User: Which surface of the bacterial RNA-binding protein KhpA does this nanobody cover?

Target sequence: MQDLVEFLFRSLVTRPDEVRVEARQEGDVTTYRVTVHPDDVGRVIGRQGRIANAVRSVVGAAAHRQGRRVHVLIGSQESSFNEDAGRSQ

Starting nanobody: EVQLVESGGGLVQPGRSLTLSCAASGFGSRLYIDGWYRQAPGKQRELVAAIGGPITYYADSVKGRFTISRDNAKNSIYLQMNSLRPEDTALYYCARLSFDDDGFVAVWGQGTQVTVSS

Model: It covers a mostly helical surface, where the target's nonpolar Phe7, Leu12, Ile51 and Ala54 lie among charged residues such as Asp3, Arg10, Arg50 and Arg65. All three of the nanobody's CDR loops take part, along with some of its framework. Numbering runs sequentially along each chain, without an antibody scheme. Every structure and binding effect discussed here is inferred by computation, not observed in an experiment.

User: With the starting nanobody as the baseline, what does p.Phe104Val in CDR3 do?

Model: It is predicted to strengthen binding. Valine rests against target Ala54, as phenylalanine does, while binder Asp102 loses a backbone hydrogen bond to target Arg50. A smaller nonpolar side chain may fit this helix better, though the contacts alone do not explain the gain. This mutant becomes the baseline.

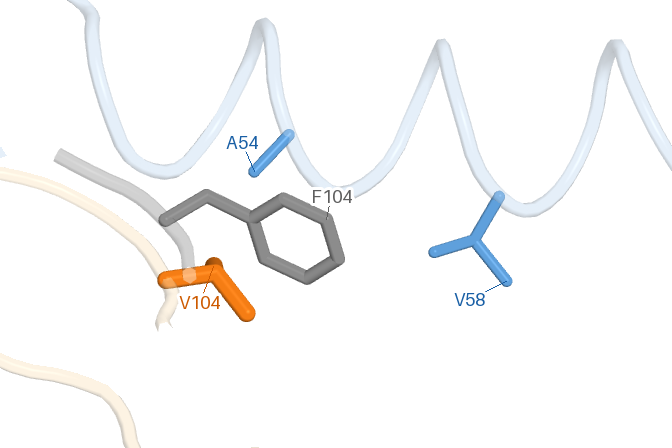
The substitution p.Phe104Val, with the old side chain in gray, the new one in orange, and target Ala54 and Val58 in blue. Throughout, dashed lines are the polar contacts of just the one model drawn; the text goes by what most predictions agree on, which may be fewer bonds.

User: What about p.Gly52Tyr in CDR2?

Model: A large predicted loss follows. Glycine only grazes target Phe7 and Ser11, and the mutant cannot be placed reliably, so its contacts are unknown. There may be no room for an aromatic ring here, and Gly52 stays.

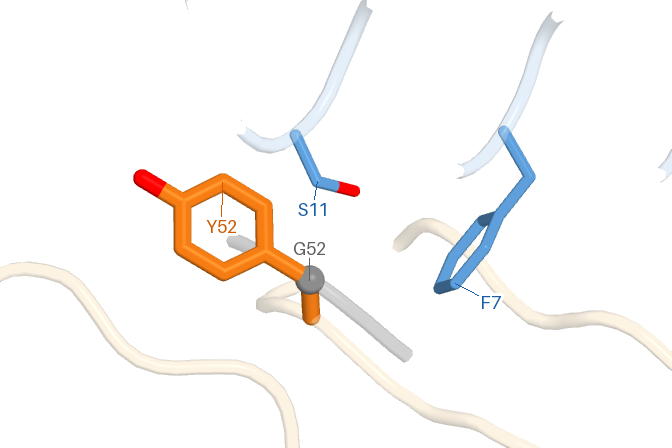
The site of p.Gly52Tyr, with target Phe7 and Ser11.

User: How does p.Asp102Gly in CDR3 fare?

Model: Predicted binding is essentially unchanged. A salt bridge to target Arg47 gives way to a faint contact with target Arg50, suggesting that the charge pair adds little overall. The baseline keeps its aspartate.

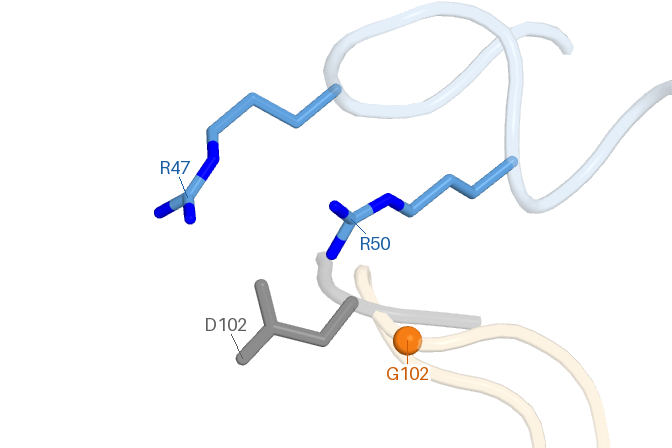
A view of p.Asp102Gly beside target Arg47 and Arg50.

User: And p.Asp102Leu at the same position?

Model: It is computed to be neutral. Leucine also gives up the bridge to target Arg47 and only brushes Arg50, so its nonpolar bulk apparently finds little to settle against. It is not adopted.

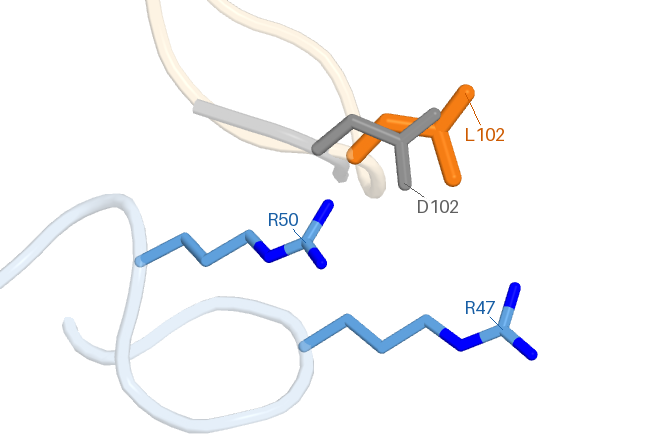
Target Arg47 and Arg50 around p.Asp102Leu.

User: What happens with p.Ile55Tyr in CDR2?

Model: This substitution is predicted to boost binding. Tyrosine keeps isoleucine's contacts with target Phe7 and Arg10 and also reaches Pro16, plausibly because its broad ring spans more surface. Elsewhere, binder Gln44 gains a backbone hydrogen bond to target Arg65. Tyr55 joins Val104 in the baseline.

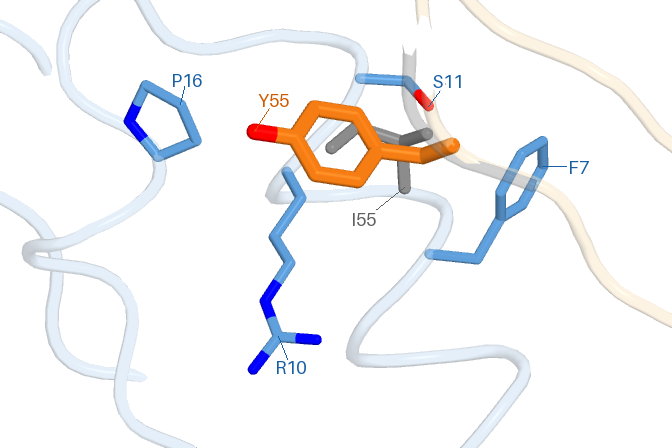
The substitution p.Ile55Tyr among target Phe7, Arg10, Ser11 and Pro16.

User: What if that residue changes again, as p.Tyr55Lys?

Model: The mutant is expected to be a much weaker binder. Tyrosine lies against target Phe7, Arg10 and Pro16, whereas lysine yields no dependable model of the complex. Losing the ring and bringing a positive charge near Arg10 could both contribute. Tyrosine remains.

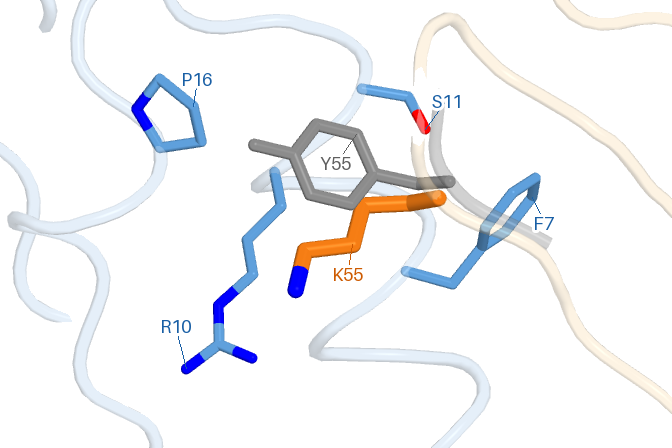
The site of p.Tyr55Lys, with target Phe7, Arg10, Ser11 and Pro16.

User: What is the effect of p.Asp100Leu in CDR3?

Model: No appreciable change in binding is predicted. Both side chains merely skim target Ile51, so leucine seems to bury little extra surface. Binder Asp102 loses its salt bridge to target Arg47, again at no evident cost. The baseline stands.

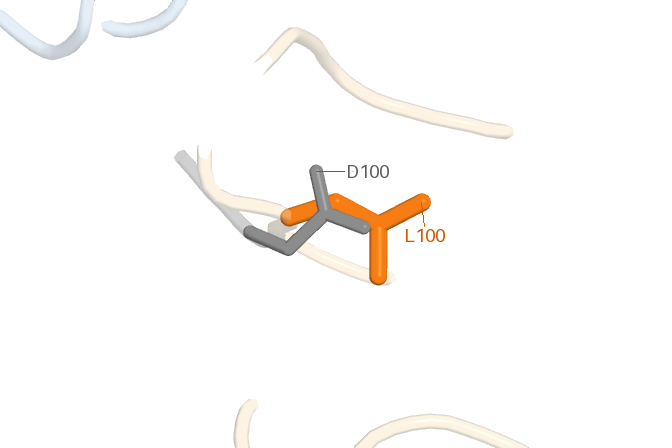
A view of p.Asp100Leu, with no target residue near enough to draw.

User: How does p.Asp102Gly behave on the current baseline?

Model: Here it brings a predicted gain. Aspartate's salt bridge to target Arg47 and backbone hydrogen bond to Arg50 disappear, leaving glycine in glancing contact with Arg50. Binder Asp101 also loses a backbone-to-backbone hydrogen bond with target Arg47. These losses do not explain the result, although glycine might let the loop relax. Gly102 is carried forward, and its neutral showing before Tyr55 suggests that a substitution's value can depend on the rest of the sequence.

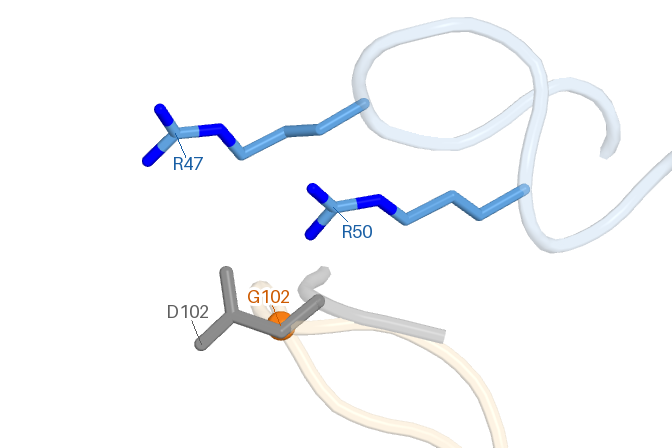
The substitution p.Asp102Gly near target Arg47 and Arg50.

User: Back in CDR2, what does p.Tyr55Asp do?

Model: It is predicted to diminish binding sharply. Aspartate still meets target Phe7 and Arg10, and even forms a salt bridge with Arg10, but it no longer reaches Pro16. The charge pair seems a poor exchange for the ring's packing, so Tyr55 is retained.

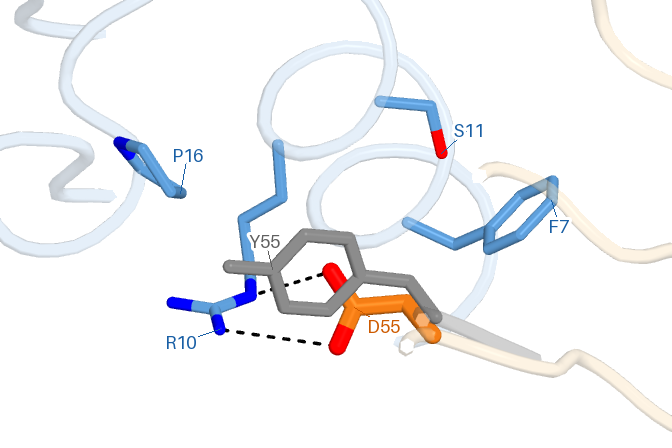
Target Phe7, Arg10, Ser11 and Pro16 around p.Tyr55Asp.

User: And a nonpolar replacement, p.Tyr55Leu?

Model: That is computed to be strongly unfavorable. Leucine contacts target Phe7 and Arg10 but misses Pro16, and a new contact between binder Asp101 and target Arg47 does not compensate. Tyrosine stays, and the variants together suggest that its shape and reach matter beyond simple hydrophobicity.

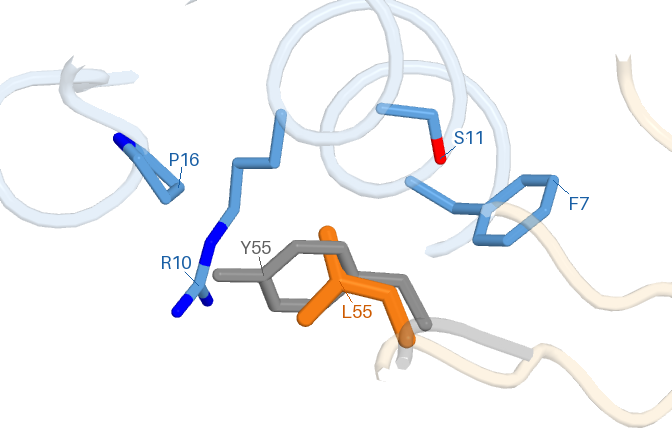
A view of p.Tyr55Leu with target Phe7, Arg10, Ser11 and Pro16.

User: What about nearby p.Tyr57His, also in CDR2?

Model: It is predicted to weaken binding greatly. Either ring sits against target Asp3, Leu4 and Phe7, so the contact partners offer no explanation. The smaller, more polar histidine may cover this partly nonpolar patch less well. The baseline keeps Tyr57.

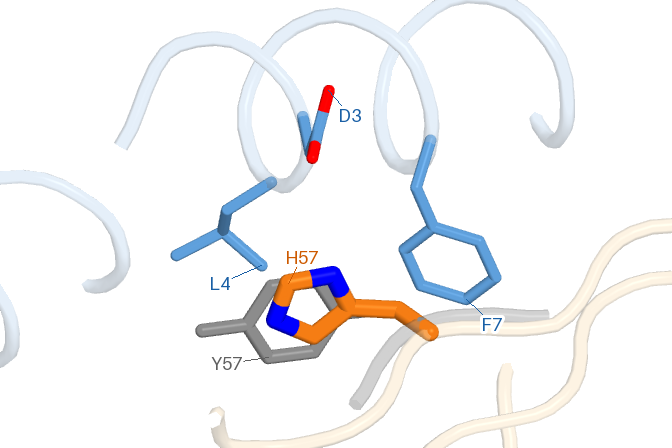
The substitution p.Tyr57His beside target Asp3, Leu4 and Phe7.

User: How does p.Val104Ile in CDR3 turn out?

Model: The result is a large predicted loss. In this baseline valine nestles against target Ile51 and Ala54, while isoleucine keeps only Ala54. Since valine also outperforms phenylalanine, the site probably has room for only a compact side chain. Val104 remains.

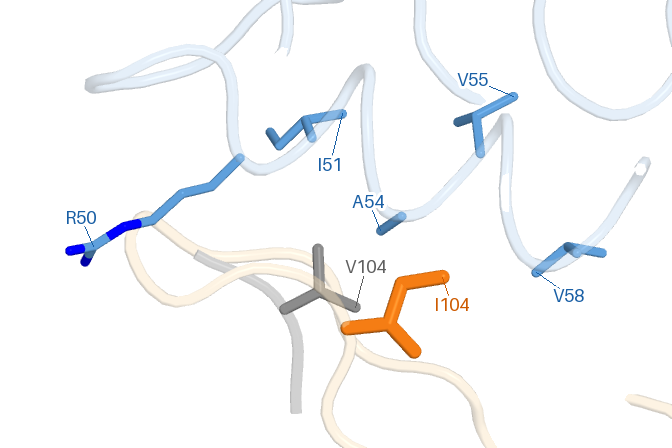
The site of p.Val104Ile, with target Arg50, Ile51, Ala54, Val55 and Val58.

User: What comes of p.Gly102Trp in the same loop?

Model: This mutant is expected to be a weaker binder. Tryptophan makes a backbone hydrogen bond to target Arg50, which glycine hardly touches, so the contacts do not account for the loss. Its bulk may restrict the loop, and glycine is kept.

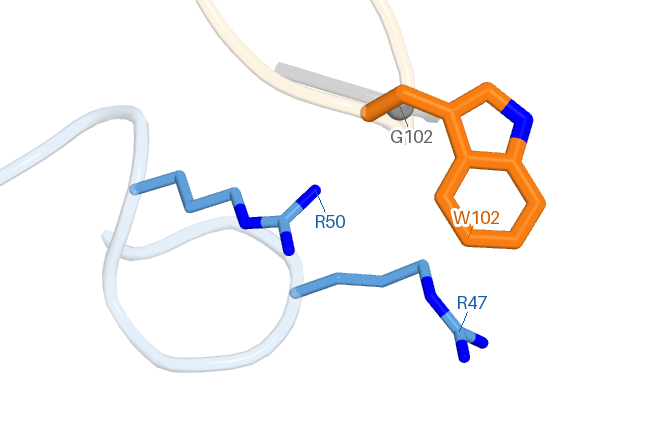
Target Arg47 and Arg50 near p.Gly102Trp.

User: And next door, p.Gly103Asp?

Model: It is computed to be favorable. Where glycine makes only marginal contact with target Arg50, aspartate forms a salt bridge, and that pairing of opposite charges is the likely reason. Asp103 enters the baseline.

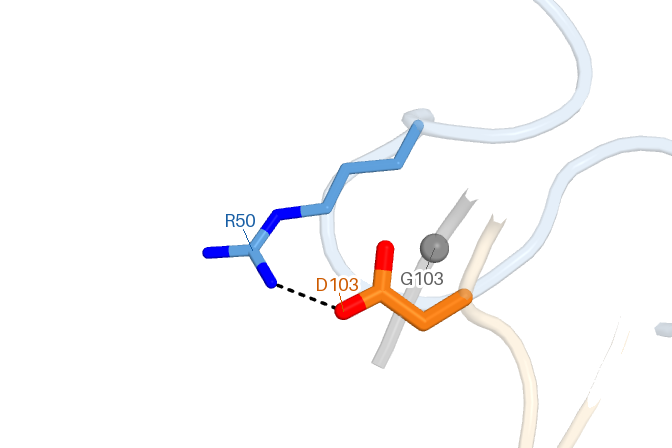
A view of p.Gly103Asp with target Arg50.

User: Turning to CDR1, what does p.Leu31Thr do?

Model: Binding is predicted to stay about level. Leucine lightly touches target Ser11, Leu12 and Arg43, whereas threonine forms a hydrogen bond to Arg43. The polar bond may simply offset the light contacts lost. Leu31 stays.

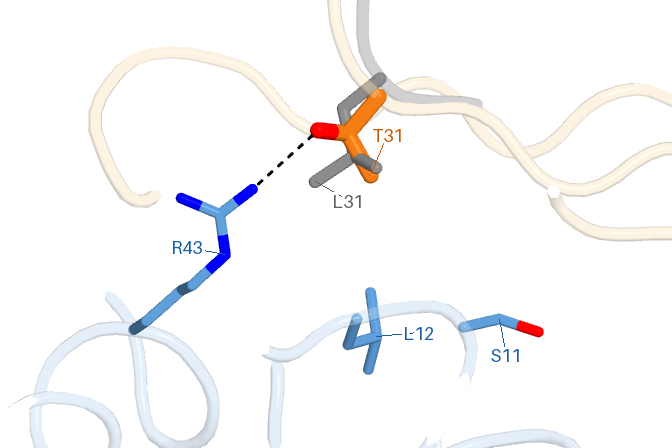
The substitution p.Leu31Thr among target Ser11, Leu12 and Arg43.

User: How about p.Leu31Asn?

Model: It is predicted to diminish binding. Asparagine loses leucine's light contacts with target Ser11 and Leu12 and only brushes Arg43, perhaps falling short because it lacks threonine's hydrogen bond. Binder Asp101 gains a backbone hydrogen bond to target Arg47, but this does not make up the difference, and the baseline holds.

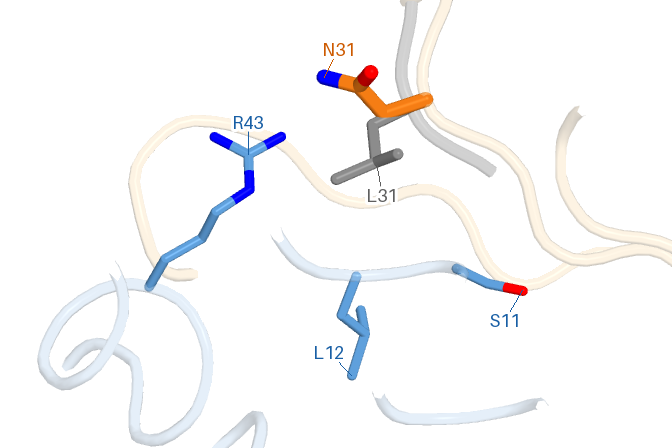
The site of p.Leu31Asn, with target Ser11, Leu12 and Arg43.

User: Which design is best overall?

Model: It is the one combining p.Ile55Tyr, p.Asp102Gly, p.Gly103Asp and p.Phe104Val. It is expected to be a much stronger binder than the starting nanobody, and its interface is modelled with confidence.

Final sequence: EVQLVESGGGLVQPGRSLTLSCAASGFGSRLYIDGWYRQAPGKQRELVAAIGGPYTYYADSVKGRFTISRDNAKNSIYLQMNSLRPEDTALYYCARLSFDDGDVVAVWGQGTQVTVSS

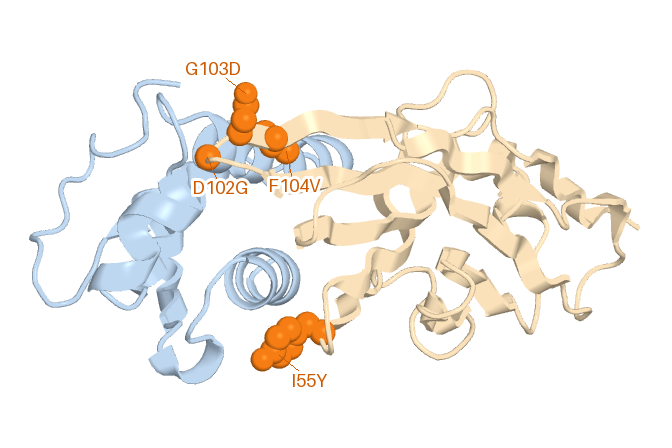
The whole final complex, with KhpA in pale blue, the nanobody in pale orange, and side chains that differ from the start as orange spheres.

User: So what does this target want from a binder?

Model: The predictions favor aromatic cover around target Phe7, with binder Tyr55 extending to target Arg10 and Pro16, and binder Tyr57 to target Asp3 and Leu4. They also favor a compact nonpolar residue, binder Val104, against target Ile51 and Ala54, and an acidic one, binder Asp103, opposite target Arg50. Glycine suits binder positions 52 and 102, which in the final model make backbone hydrogen bonds to target Ser11 and Arg47, respectively.

Binder Ile33, Ala50 and Phe99 add nonpolar packing, and binder Gln44 hydrogen bonds to target His64 and Arg65. Binder Glu46, Lys63 and Asp101 form salt bridges with target Arg65, Asp3 and Arg47, respectively. No mutant tests these supporting positions.

In the binder, the predictions argue against bulky rings at 52 or 102, side chains larger than valine at 104, asparagine at 31, and giving up either Tyr55 or Tyr57, even when a replacement at 55 offers a new salt bridge.